# Designing a minibinder against the ribonuclease VapC

A tyrosine offers both an aromatic ring and a hydrogen-bonding hydroxyl at this site on VapC, a bacterial ribonuclease. The rest of the site mixes nonpolar helical surface with charged side chains. The starting design, an 84-residue minibinder, meets it mainly through its first and third helices.

Target sequence: MKNNSLIYLLDTNVCIMYLKGKSLSINHHLDNLEPEKIAVCSVVKAELFYGSMRSNNLQKAIAVQKIFIEQFVSLPFDDECAENYGKIRADLANSGTPISSNDIQIASIALVNNLILVTHNVREFKRVKGLQIEDWEIV

Starting design: SIAERLLEKVIELAQEIVRVLKRDPKKAEKLARQLKLLVRALKDDDDDDDDDDDDDVDDIIIDLAPRLVNKVFFIREKYRRRNQ

The two are predicted to dock like this:
Amino acid sequence: MKNNSLIYLLDTNVCIMYLKGKSLSINHHLDNLEPEKIAVCSVVKAELFYGSMRSNNLQKAIAVQKIFIEQFVSLPFDDECAENYGKIRADLANSGTPISSNDIQIASIALVNNLILVTHNVREFKRVKGLQIEDWEIV
Amino acid sequence: SIAERLLEKVIELAQEIVRVLKRDPKKAEKLARQLKLLVRALKDDDDDDDDDDDDDVDDIIIDLAPRLVNKVFFIREKYRRRNQ
């Protein structure tokens, strides 16, 4: 069974905006939620670690990023997600509205785990049928 | 420098808080009180001098550590309310 406490899955940009303190609204949402309600998936972590590995002080960058990431539930892109990914990608191709592979992977994780995806990229993610979306950058 | 040593200690303490946050919130609270003091000491060093070549990582942890402290207190207050 999936984690009964989980509600939200964060996309990469939401994580970056929180880390850099760029959005009071994102900070307010995250600061008022128990960490067990929030997931950060392996696809998002991969994108964040790529950024850290490019830092002039990569050991410190990795340590600081892990302080953020390790507060939350980690979700993998597993075989159930892979099956869902195939369905989503085929549907989007048939409708002529493709989105990036990483975004499809993130959407598949949210759908399989019945989570609300937190993203500012509402226009693209709305193309995924059944995906629940919240935009925490709206004041 | 003193600021660099404080920042390293802030990072180490924040890492330990995150490791214990779920399984031992009482210990996390004790560590958060220590982290709060270190963050105050770090902020008494009045600003970055622009002569450091620092990337934004130091700015991230300076902002993140107080939010982690507040998160620990938020979690502890919720448990206190639930148990009363």

All structures and binding outcomes here are computed predictions, with nothing measured in an experiment. Each step makes substitutions in the working design, the best binder so far.

1. What follows from Lys22→Arg, Val57→Ile, Asp58→Gln and Ile60→Leu? The modelled interface improves, and this becomes the working design. Binder residue 58 gives up its salt bridge to target Lys60, which pairs with binder Glu8 instead. Binder Ile57 keeps target Lys60 and Ala61 but loses Val64, while binder Leu60 trades target Leu19 for Lys20. No substitution can be credited alone.

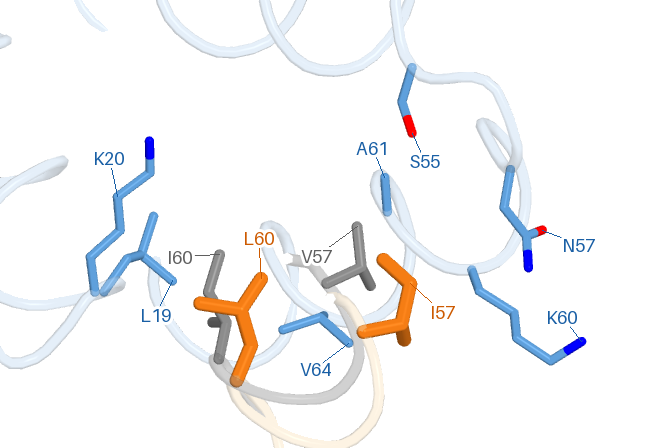
Val57→Ile and Ile60→Leu, old side chains gray and new ones orange, with target Leu19, Lys20, Lys60 and Val64 in blue. Dashes in these pictures mark polar contacts in a single prediction; a bond that most other predictions lack is treated as absent in the text.

2. How do Glu4→Lys, Ile57→Leu and Ile61→Val fare? They come out far behind in the prediction, with no reliable placement of the binder. Binder Ile57 lay against target Lys60 and Ala61, while the other two hardly reached the target. Leucine branches differently and may fit that spot poorly.

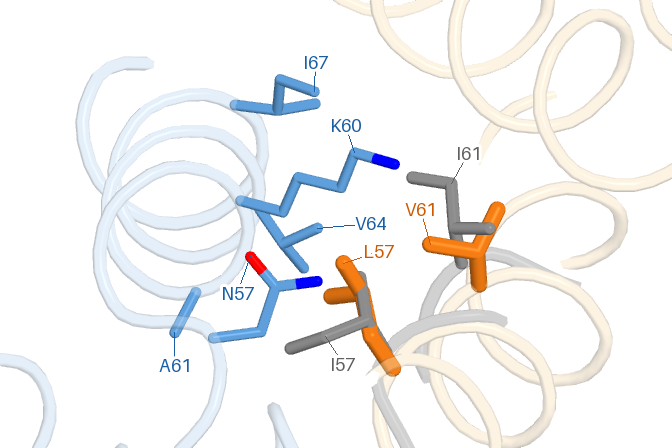
Ile57→Leu and Ile61→Val beside target Lys60, Ala61, Val64 and Ile67.

3. What about Ile57→Gln, Leu68→Met and Lys78→Arg? The modelled interface deteriorates sharply, leaving the new contacts uncertain. Binder Leu68 had rested on target Gln71, and binder Lys78 paired with target Glu34. Arginine preserves that charge, so polar glutamine facing target Ala61 may be the greater disturbance.

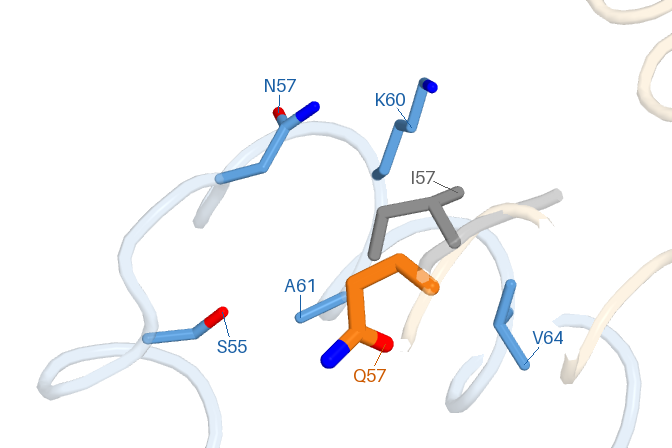
Ile57→Gln near target Lys60, Ala61 and Val64.

4. Where do Gln15→Met, Leu64→Lys and Lys78→Arg lead? The variant falls far behind in the prediction and finds no dependable pose. Binder Gln15 and Leu64 both touched target Ile67. Burying a charged lysine there is probably costly, though the arginine shared with step 3 could also contribute.

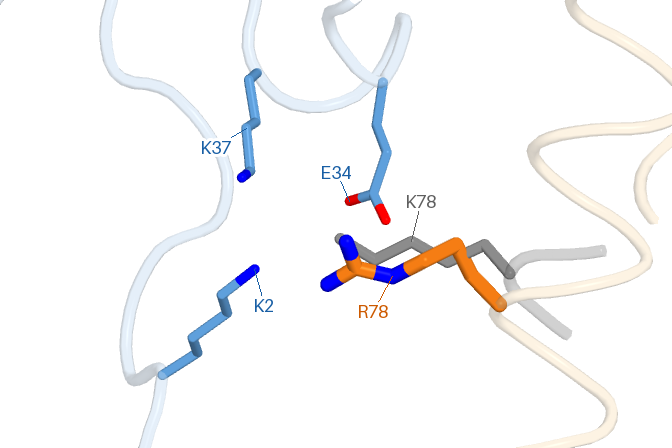
Lys78→Arg with target Lys2, Glu34 and Lys37.

5. What happens with Glu8→Tyr, Ile11→Tyr and Val18→Asn? The modelled interface deteriorates greatly, and the binder's position becomes unclear. Binder Glu8's charge pairing with target Lys60 is removed, and a bulky ring replaces binder Ile11 beside target Val64. Asparagine may also suit target Ile67 less well than nonpolar valine did.

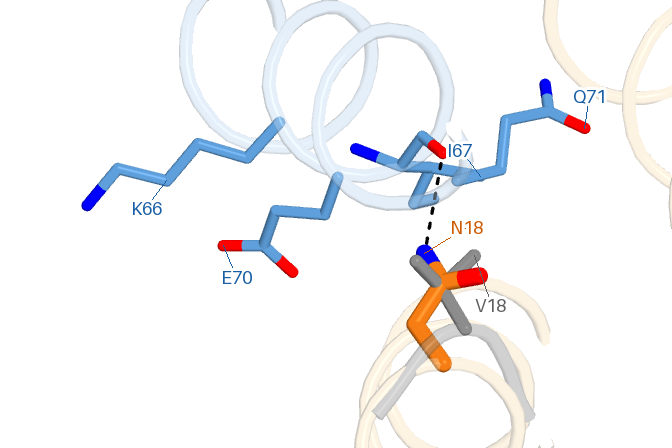
Val18→Asn facing target Ile67, Glu70 and Gln71.

6. How does the design respond to Leu7→Tyr, Gln15→Asp, Val18→Ser and Ile61→Val? It lands far behind in the prediction, without a trustworthy arrangement. Binder Gln15 and Val18 had covered target Ile67, and short polar replacements plausibly make poor partners for that hydrocarbon side chain.

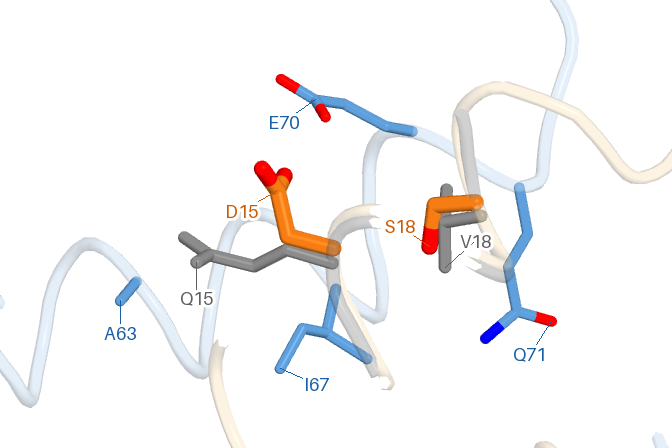
Val18→Ser and Gln15→Asp, laid onto the earlier design's pose, near target Ala63, Ile67 and Glu70.

7. What do Glu8→Trp, Arg22→Ser and Leu60→Arg bring? A large deterioration of the modelled interface follows, with no settled pose. Binder Leu60 lay against target Lys20 and Val64, where arginine could meet both a like charge and a nonpolar surface. Tryptophan also cannot keep the salt bridge to target Lys60.

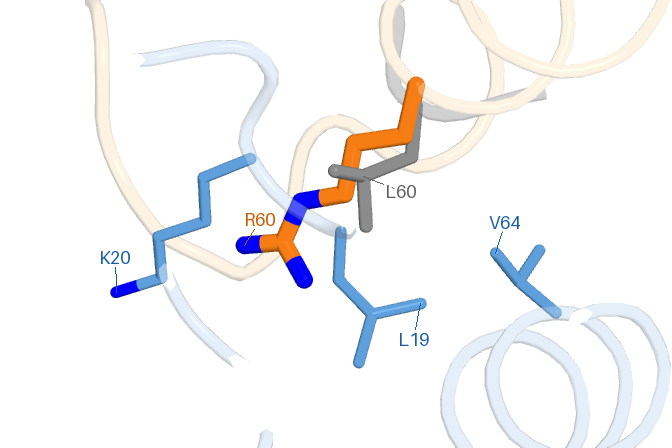
Leu60→Arg beside target Leu19, Lys20 and Val64.

8. What comes of Val18→Ala, Leu60→Ile and Ile75→Val? The variant comes out ahead in the prediction and is carried forward. Binder Ala18 still meets target Ile67 and Glu70, binder Val75 keeps target Pro35, and binder Ile60 makes only glancing contact. Binder Arg19 gains a salt bridge to target Glu70, and binder Leu21 reaches target Pro35. Smaller side chains may let the helices settle differently.

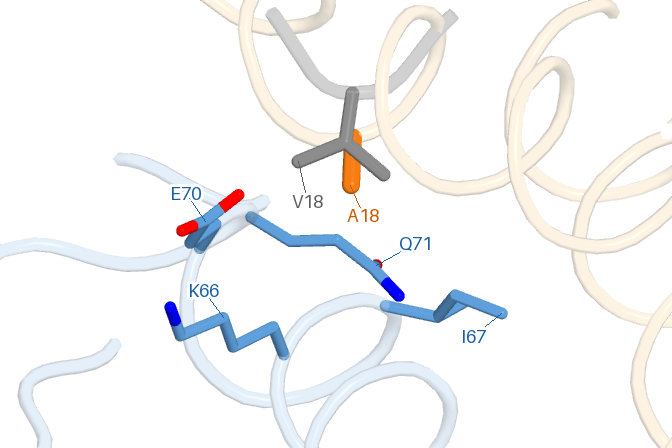
Val18→Ala facing target Ile67, Glu70 and Gln71.

9. How do Ala18→Glu, Asp63→Gln and Arg67→His compare? They finish far behind in the prediction, with the binder's placement in doubt. Binder Arg67 had hydrogen-bonded to target Asn27 and the backbone of target Tyr18, which histidine may be too short to do. The new glutamate could also repel target Glu70.

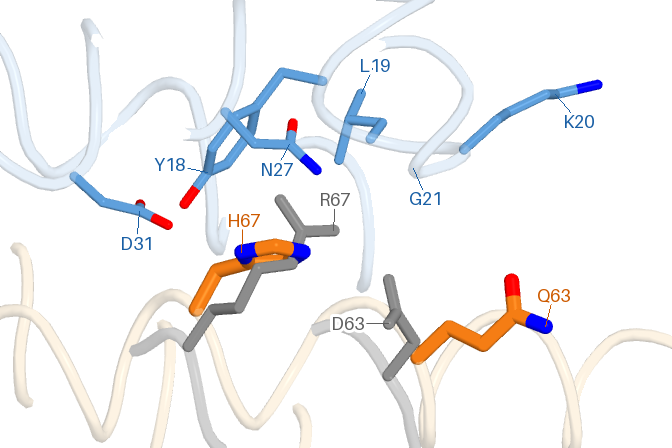
Arg67→His and Asp63→Gln, laid onto the earlier design's pose, near target Tyr18, Gly21 and Asn27.

10. What is the effect of Leu7→Ser, Arg67→Gly and Phe74→Ser? The modelled interface deteriorates severely, and no convincing complex emerges. The old side chains covered target Lys60, Tyr18 and the stretch from Asn32 to Glu34, respectively. Shortening them all probably strips away too much packing.

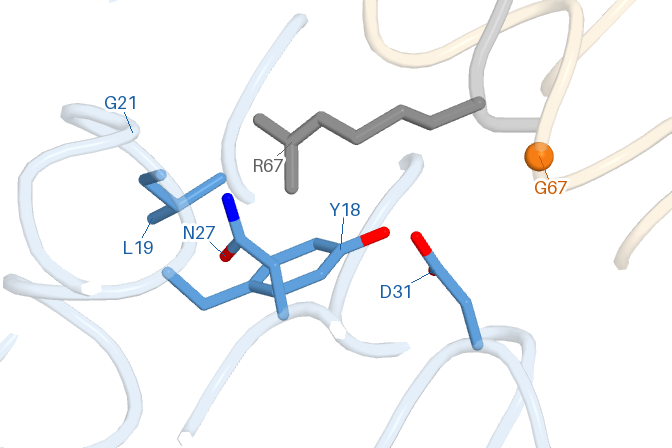
Arg67→Gly with target Tyr18, Asn27 and Asp31.

11. What if the substitutions are Ala18→Gly, Arg19→Thr and Arg22→Val? The result trails far behind in the prediction. Binder Gly18 only grazes the target, and binder Thr19 cannot form a salt bridge with target Glu70. In the working design, binder Arg22 hydrogen-bonds to the backbone of target Gln71 and Phe72, whereas valine merely touches target Pro35. These lost polar links likely matter.

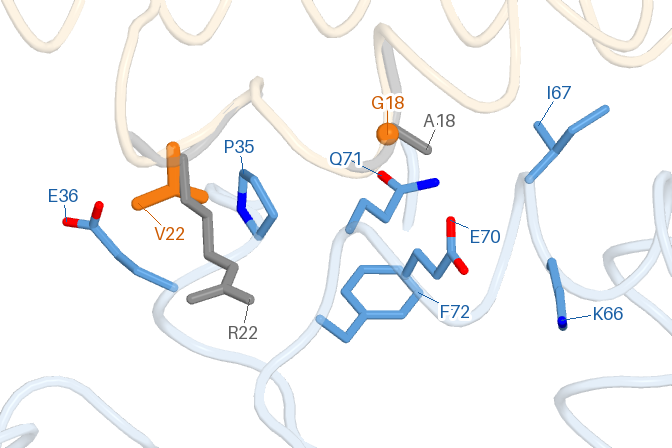
Arg22→Val and Ala18→Gly near target Pro35, Ile67, Gln71 and Phe72.

12. How do Asp55→Met, Leu68→Ile and Phe74→Glu turn out? The modelled interface deteriorates steeply, with no credible pose to inspect. Binder Phe74 had lain across target Asn32, Leu33 and Glu34. Glutamate offers less nonpolar surface and may be repelled by that last residue.

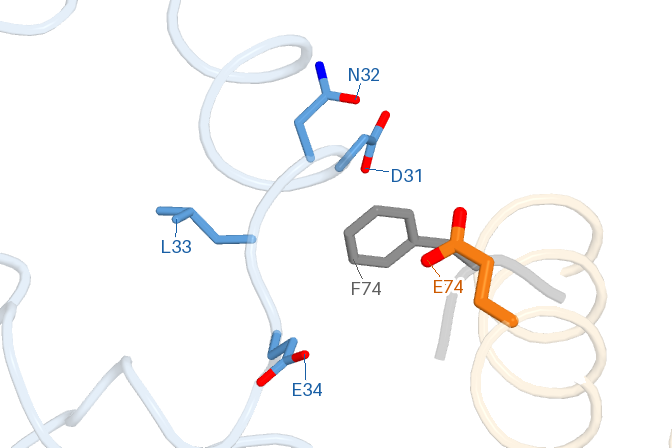
Phe74→Glu beside target Asn32, Leu33 and Glu34.

13. What results from Arg22→Leu, Ile60→Leu and Arg82→Ala? The prediction puts this variant far behind. Binder Leu22 retains most of arginine's packing but loses its hydrogen bonds to the target backbone, and binder Ala82 drops a salt bridge to target Glu36. Binder residue 60 barely engages either way, which points toward the polar losses.

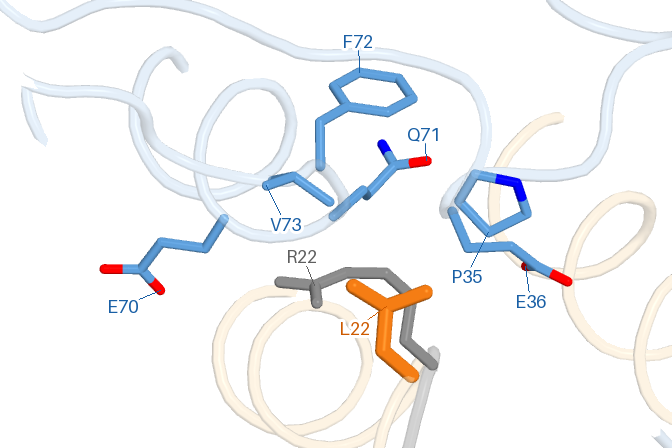
Arg22→Leu among target Pro35, Glu36, Gln71 and Phe72.

14. Where do Arg67→Lys, Lys71→Arg and Phe74→Met leave the design? The modelled interface improves, and all three are kept. Binder Lys67 and Met74 preserve their predecessors' contacts. Binder Arg71 still bonds to the backbone of target Leu30 and Leu33, adding hydrogen bonds to target Tyr18 and Gln71 and a salt bridge to target Asp31. Its broad guanidinium group plausibly helps, although it is not tested alone.

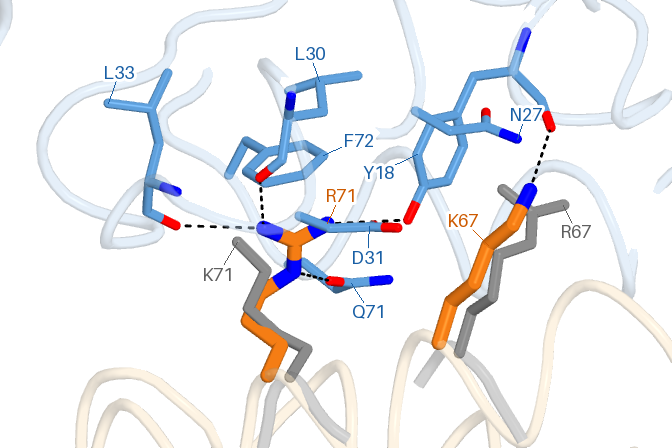
Lys71→Arg and Arg67→Lys with target Tyr18, Asn27, Asp31 and Gln71.

15. What do Ala18→Tyr, Leu64→Met and Met74→Glu do? They put the design far behind in the prediction, its pose unresolved. Tyrosine may crowd target Ile67 and Glu70, where alanine fitted, and glutamate again faces target Glu34. Methionine's effect where binder Leu64 met target Tyr18 and Ile67 cannot be separated out.

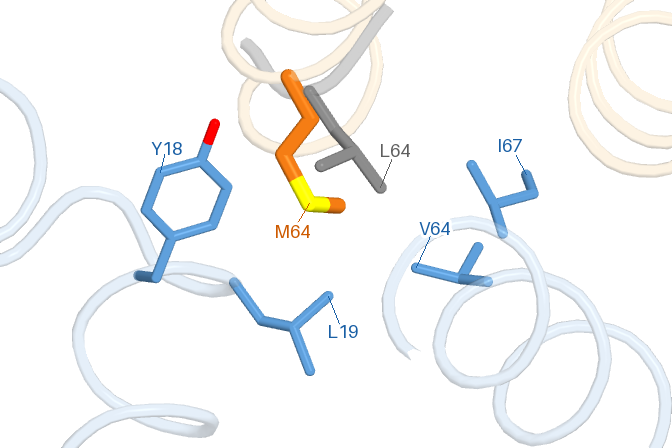
Leu64→Met, laid onto the earlier design's pose, near target Tyr18, Leu19, Val64 and Ile67.

16. How about Gln15→Leu, Ile57→Val, Gln58→Glu and Pro66→Ala? This set comes out ahead in the prediction and is retained. Binder Leu15 keeps target Ile67 and trades target Ala63 for Lys66, perhaps a better nonpolar match. Binder Glu58 takes over the salt bridge to target Lys60 from binder Glu8, and binder Val57 meets target Asn57 and Lys60. Contacts reveal no role for binder Ala66.

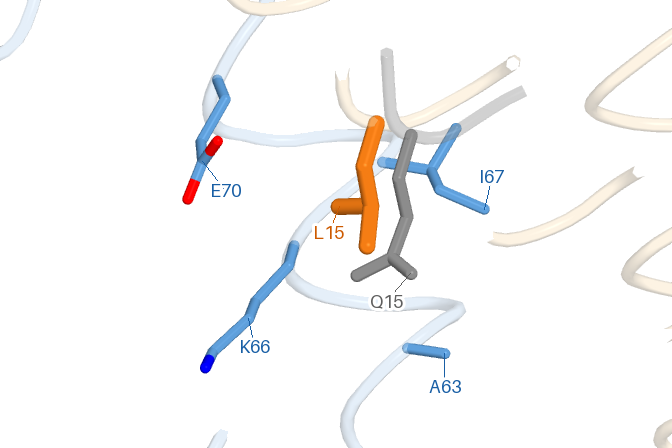
Gln15→Leu beside target Ala63, Lys66 and Ile67.

The design from step 16 is the best overall, far ahead of the start in the prediction and with a confidently modelled interface.

Final design: SIAERLLEKVIELALEIARVLRRDPKKAEKLARQLKLLVRALKDDDDDDDDDDDDDVEDIIIDLAAKLVNRVFMVREKYRRRNQ

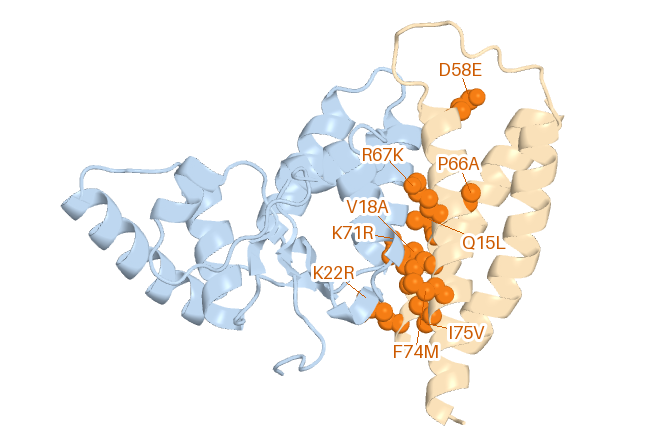
The final complex, target pale blue and binder pale orange, with side chains that differ from the start as orange spheres.

What does this target want from a binder? Since substitutions came in groups, preferences at single positions are inferences. The predictions favor nonpolar cover for the target helix bearing Val64 and Ile67: binder Ile11, Leu15 and Leu64, a small Ala18, and valine or isoleucine at 57. Methionine or phenylalanine at binder position 74 suits target Asn32 and Leu33.

Around this packing, they favor binder Arg22 and Arg71 bonding to the target backbone, and lysine or arginine at binder position 67 against target Tyr18. Binder Arg19, Glu58 and Lys78 complement target Glu70, Lys60 and Glu34, respectively. They disfavor designs with glycine, polar or bulky residues at binder position 18, positive charge at 60 or 64, glutamate at 74, or short side chains at 22 and 67.